# Side chains at a minibinder interface with RsbRD

The target is a bacterial RsbT co-antagonist protein RsbRD N-terminal domain-containing protein.

Target sequence: MKQPVIRKKNILFNRFVKLIEENYESLTQIFMNDLLRHPETTAYRGIDRDLIYQSSAYIFKDLSKWISREFSKEKIEERYAKIGRDRFEMGIPVHQVIKGLILQRRHIWLFVMDKMYDDKTDYMEALEVNNRVTLYFDRAMLSALKGYNEMINRQLR

Starting binder sequence: SKKKIAEKLYRILADDDDEEGVEVFKEQYPGLAKKIEKFVDEYPDDDEAIYNYFMFIFEGLGGDPDELKELLN

All structures and binding effects here are inferred by computation, not observed in experiments.

## Helices 2 and 3

The first candidate carries E23K, at a position in binder helix 2 with no lasting target contact. The modelled interface is essentially unchanged, and the starting design remains the parent. Lysine finds no partner either, which probably explains why reversing the charge matters so little.

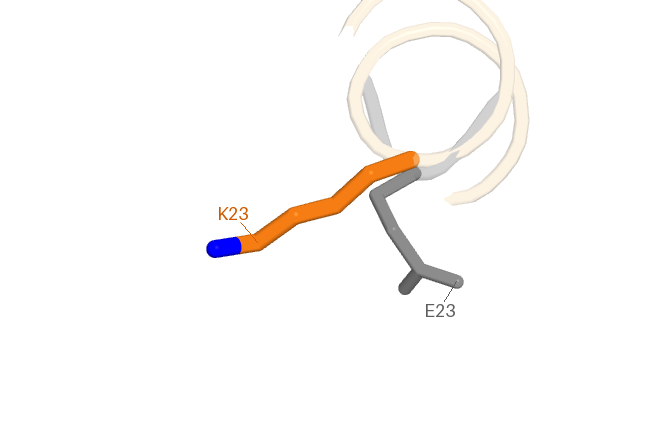
E23K, with no target residue near enough to draw; close-ups show old side chains in gray, new ones in orange and target residues in blue. Only one of the repeated predictions is pictured each time, with dashes for its possible hydrogen bonds; the text counts only contacts that most of the models share.

L32K replaces a helix 3 leucine that rests against target M113 and D114 and hydrogen-bonds to D114 through its backbone. The mutation is computed to be strongly unfavorable and is dropped. The binder can no longer be placed reliably; a plausible cause is the cost of burying a charge against methionine.

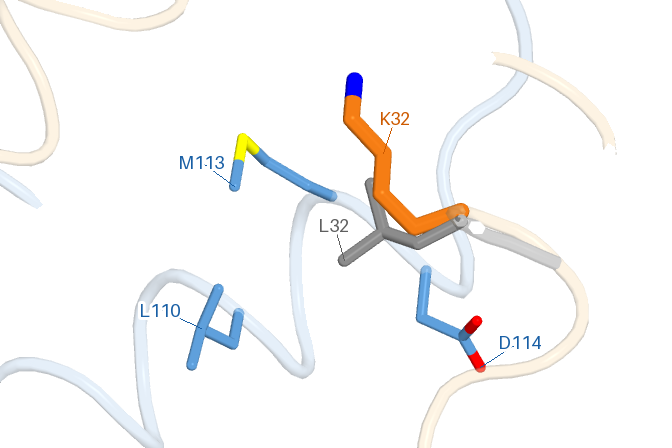
L32K beside target L110, M113 and D114.

Q28S shortens a helix 2 residue lying against target I30. It is expected to enhance affinity, and this candidate becomes the parent. Serine still touches I30, so the contacts leave the gain unexplained.

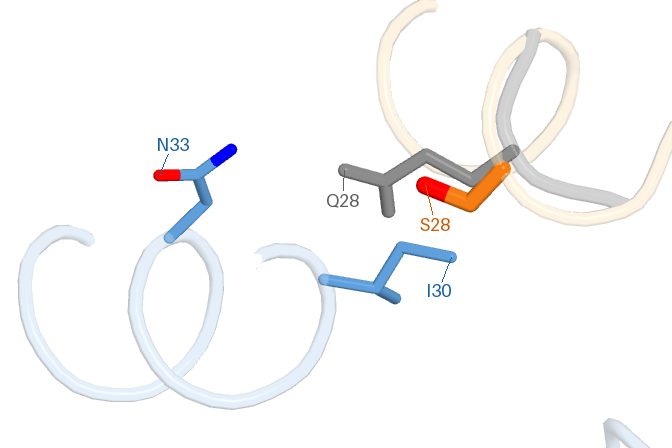
Q28S with target I30 and N33.

## Around target R37 and D114

In L13Q/E20D/G21Y, the original L13 backbone bonds to target R106, E20 forms a salt bridge with target R37, and G21 grazes that arginine. The modelled interface deteriorates sharply, so the parent stays. Q13 keeps the backbone bond and Y21 meets target D34 and R37, but binder positions 18 and 20 both lose their salt bridges. Tyrosine may displace R37, or glutamine may weaken the binder's own packing.

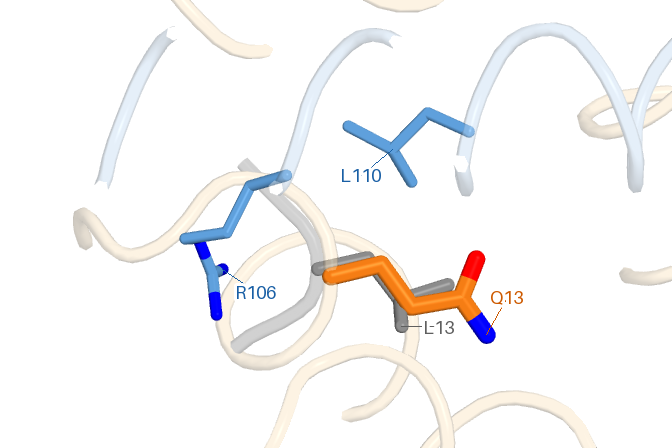
L13Q near target R106 and L110.

D18S removes a loop carboxylate paired with target R37. Predicted affinity hardly moves, and the mutation is not kept. Serine loses touch with the target while binder V24 settles against R37, suggesting that this one bridge is dispensable.

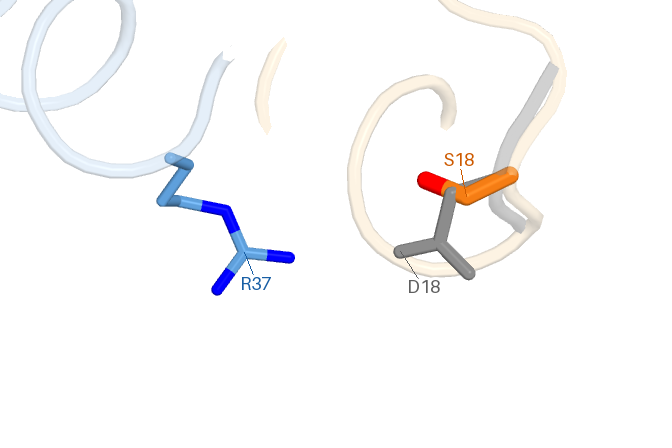
D18S and target R37.

E20R/P30H/I57F changes another partner of target R37, a proline skimming target D114, and an isoleucine that contacts target M113 and bonds through its backbone to W109. The combination is computed to be unfavorable and is set aside. F57 adds contact with target M116 and H30 a backbone bond to D114. However, binder positions 16 and 20 lose their bridges to R37, and binder Y53 and F56 let go of M113. Both charge reversal and crowding could contribute.

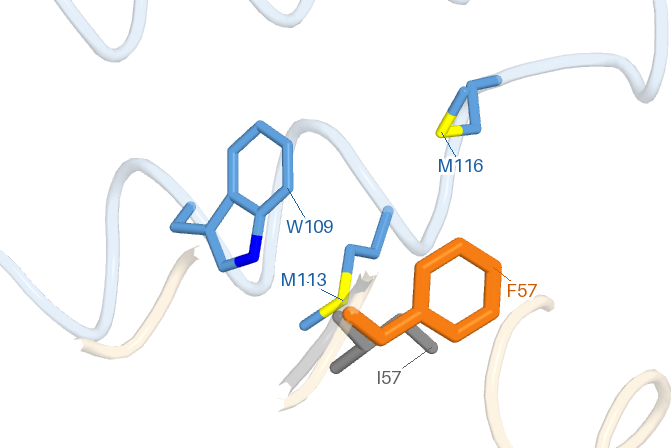
I57F among target W109, M113 and M116.

I5L/G21A/G31N alters an isoleucine away from the interface, the glycine near target R37, and a glycine whose backbone bonds to target D114. The modelled interface improves, and all three mutations carry forward. N31 keeps that bond, packs against D114 and adds a hydrogen bond to its backbone, although binder D16 loses its bridge to R37. The closer fit at D114 may help, as may alanine's preference for helices, but neither is tested alone.

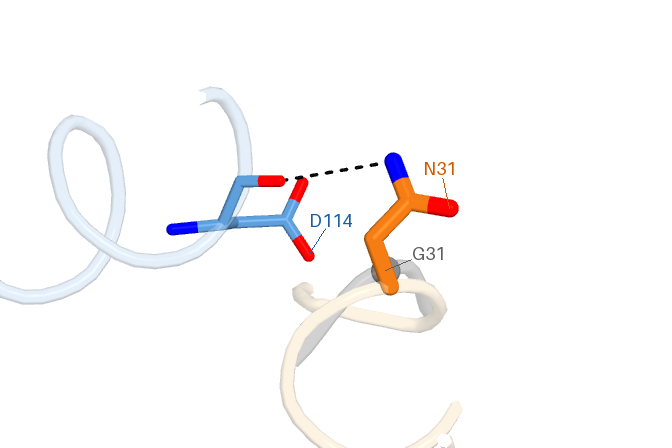
G31N next to target D114.

## The binder's loops and periphery

D15A/A21L/Y29F changes the alanine near target R37 and two well-connected loop residues. Binder D15 bonds to target H38, pairs with K99 and leans on R106. Binder Y29 nestles among target I30, H107, L110, F111 and D114, hydrogen-bonding to the side chain and backbone of H107. The candidate is expected to reduce affinity greatly and is discarded. F29 preserves the packing and L21 reaches R37, but the polar links to H38, K99 and H107 vanish. Nonpolar contact apparently cannot replace them.

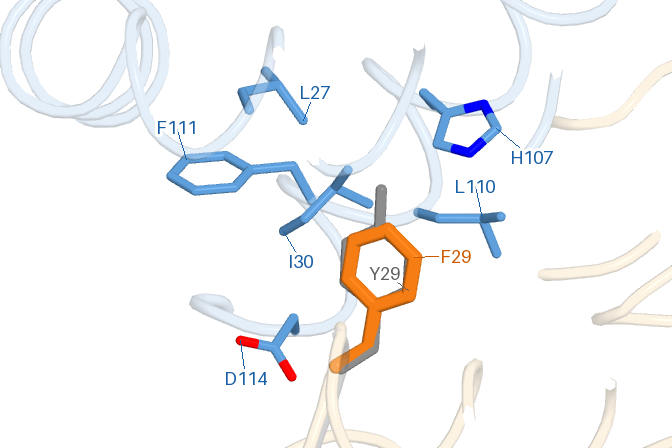
Y29F surrounded by target L27, I30, H107, L110, F111 and D114.

Of the residues changed in K4E/R11K/D16S, only D16 meets the target, touching P39 and lying near the like-charged D34. The result is computed to be neutral, leaving the parent in place. None of the replacements holds a contact, and binder G60 loses a backbone bond to target N130. Relief of repulsion may offset these losses.

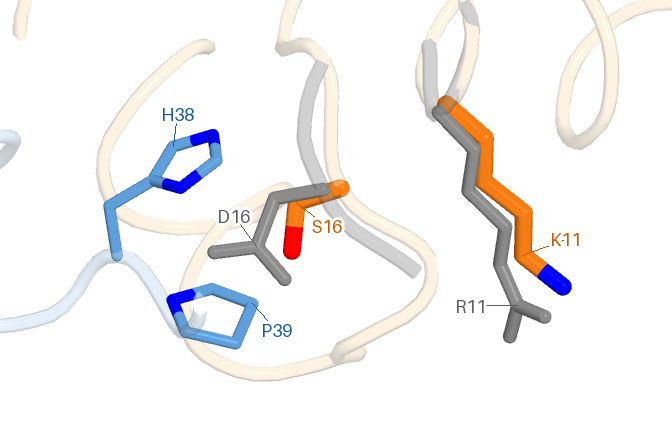
D16S and R11K with target H38 and P39.

D15N/S28A/Y29W revisits the binder's partners for target K99, I30 and H107, respectively. Here the modelled interface deteriorates, and the parent is retained. A28 still touches I30 and W29 extends to target L27, but the H107 hydrogen bonds disappear. N15 keeps a backbone bond to target H38 while giving up the K99 bridge. Again, lost polar pairing is a likely cost.

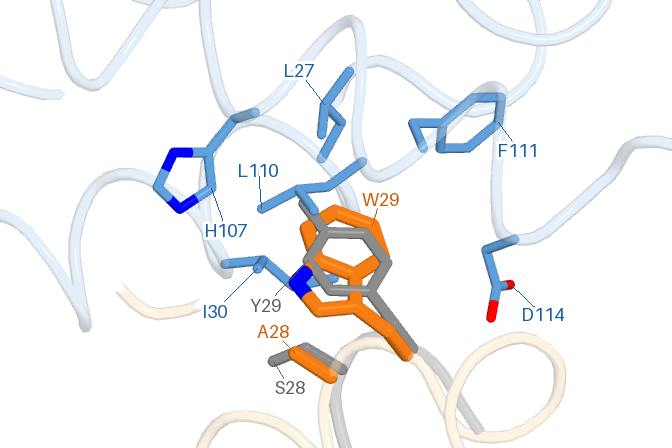
Y29W and S28A against target L27, I30, H107, L110, F111 and D114.

Y10L/D64T/N73S involves helix 1 and loop positions toward the binder's C terminus, none in sustained contact with the target. Together the mutations are computed to be favorable, giving a new parent. The replacements also stay clear of the target, and some contacts elsewhere lapse, including the backbone bond from binder I12 to target R106. The interface offers no explanation; an effect on the binder's fold is possible.

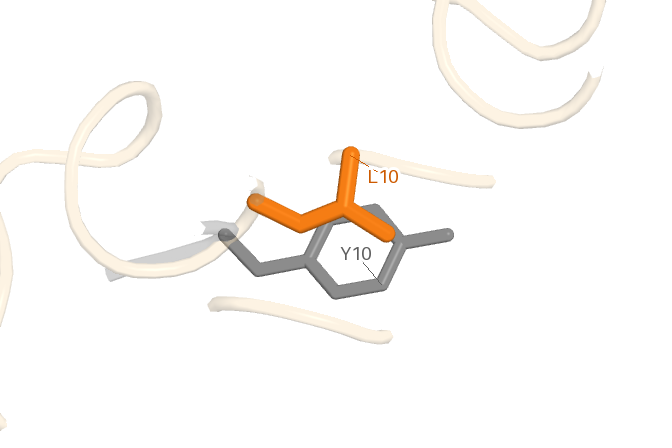
Y10L, with no target residue close enough to show.

## Along the target's W109–D114 helix and its flanks

A21E/P30Q/G60Y replaces light contacts with target R37 and D114, along with the helix 4 glycine whose backbone bonds to target N130. The set is expected to reduce affinity severely and is not adopted. No dependable binding geometry emerges. Tyrosine may not fit where glycine approaches the target, though the other mutations could share the blame.

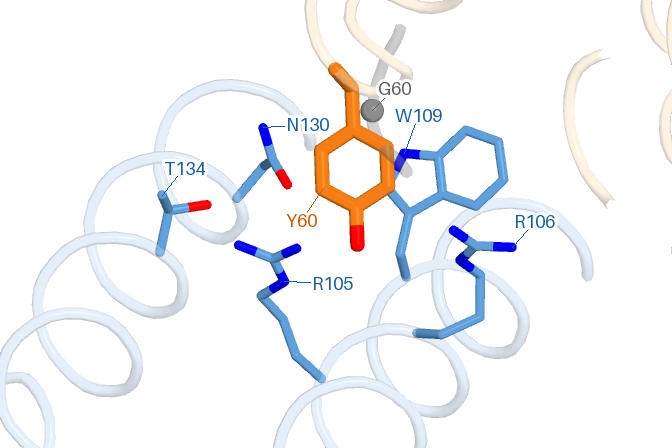
G60Y with target R105, R106, W109, N130 and T134.

F25W/L32H/F56Y changes three hydrophobic contacts: F25 on target L110, L32 on target M113 and D114, and F56 among target W109, M113, M116, Y123 and L127. The modelled interface deteriorates markedly, and the parent stands. W25 and H32 keep their partners, but Y56 retains only Y123. Its hydroxyl may suit this greasy patch poorly, and a more polar residue at 32 may add to the penalty.

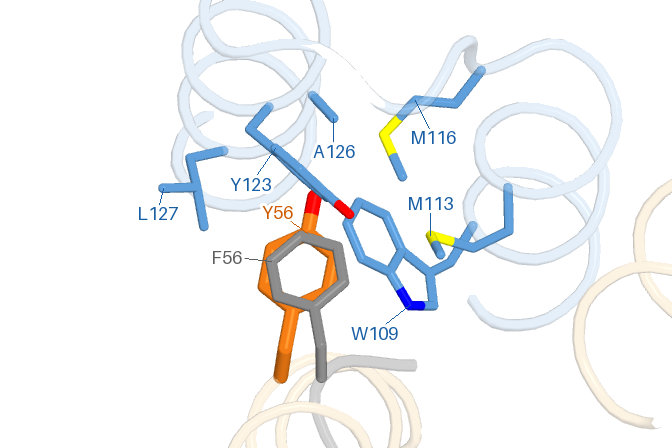
F56Y with target W109, M113, M116, Y123, A126 and L127.

In D16E/A21Y/L32N, the parent's D16 pairs with target R37, A21 brushes it, and L32 covers target M113 and D114. This candidate is computed to be unfavorable and goes no further. E16 keeps the bridge, Y21 contacts target D34 and R37, and N32 adds hydrogen bonds to the target backbone at L110 and D114. Binder D15, meanwhile, loses its bond to target H38. The new bonds may not repay the loss of leucine's nonpolar surface.

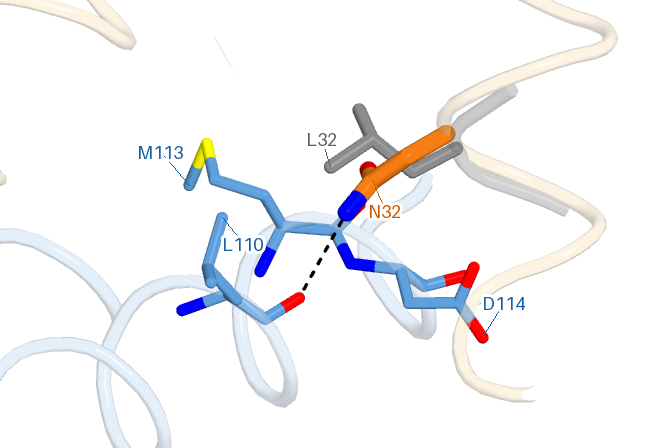
L32N beside target L110, M113 and D114.

## Target I30, H107 and the wider contact surface

D18I/S28N/P30A alters a salt bridge to target R37, a contact with I30 and a glancing touch on D114. Affinity is expected to stay about level, so the parent is unchanged. I18 lies against R37, N28 stays on I30, and the A30 backbone bonds to D114. These positions appear fairly tolerant.

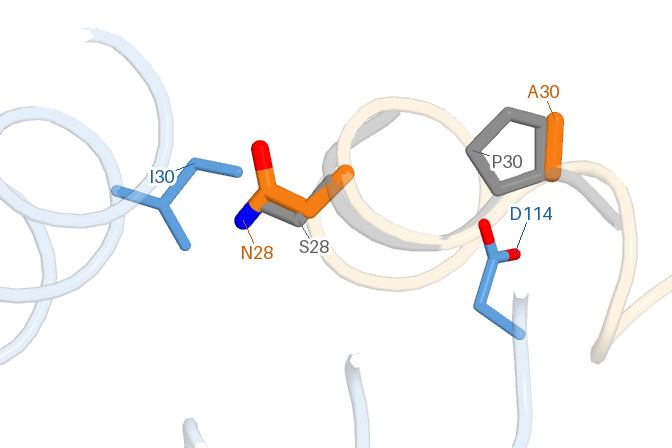
S28N and P30A with target I30 and D114.

F25I/Y29F/F56A changes the aromatic residues facing target L110, H107 and the W109 patch, respectively. The mutations are expected to reduce affinity and are left behind. I25 and A56 scarcely reach the target, and F29 cannot form the H107 hydrogen bonds. New contacts from binder I12, L13 and V24 seem insufficient compensation.

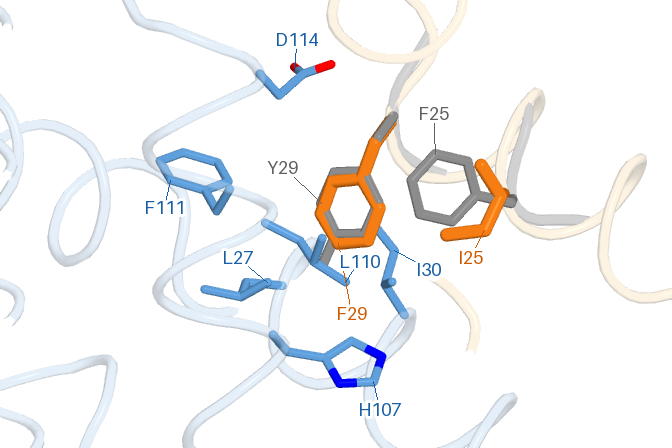
Y29F and F25I near target L27, I30, H107, L110, F111 and D114.

D15Y/Y29Q/G60K replaces the aspartate paired with target K99, the tyrosine bonded to target H107 and the glycine at target N130. It is computed to be highly unfavorable and is rejected. The binder's placement is too uncertain to assign contacts. Losing a salt bridge and an aromatic anchor while enlarging the glycine could disturb several attachment points at once.

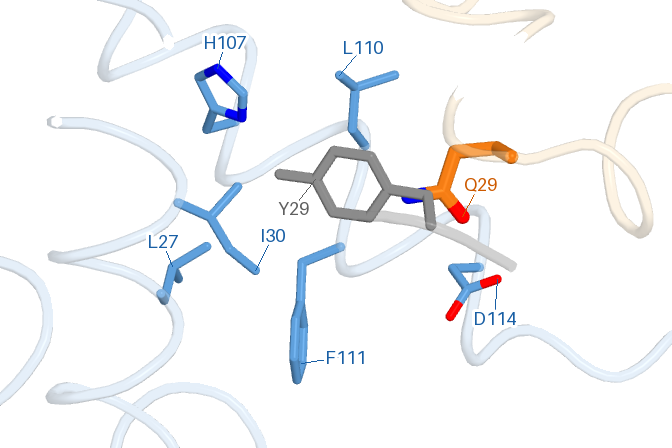
Y29Q with target L27, I30, H107, L110, F111 and D114.

## The whole interface

The best design combines Q28S, I5L/G21A/G31N and Y10L/D64T/N73S. Its interface is modelled with confidence and is computed to be far more favorable than the starting one.

Final binder sequence: SKKKLAEKLLRILADDDDEEAVEVFKESYPNLAKKIEKFVDEYPDDDEAIYNYFMFIFEGLGGTPDELKELLS

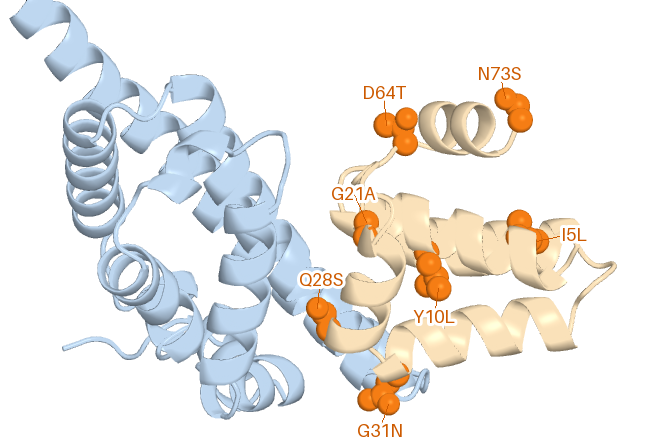
The final complex, with the target pale blue, the binder pale orange and side chains that differ from the start as orange spheres.

The predictions favor hydrophobic coverage of target W109, L110 and M113 by binder F25, L32, F56, I57 and L61. They also favor tyrosine at binder position 29, offering both a ring and a hydroxyl to target H107, and aspartate at 15, opposite target K99. Binder K35, never varied, bonds to the target backbone at M113 and M116. Serine is preferred to glutamine at 28, and asparagine at 31 fits target D114 as part of a favorable set. Acidic residues complement target R37, although D16 or D18 can each be spared.

The clearest thing to avoid is lysine at binder position 32. With less certainty, because the mutations come in groups, the predictions also disfavor other polar residues there, a hydroxyl or a small side chain at 56, added bulk at 57 or 60, and loss of the polar interactions made by D15 and Y29.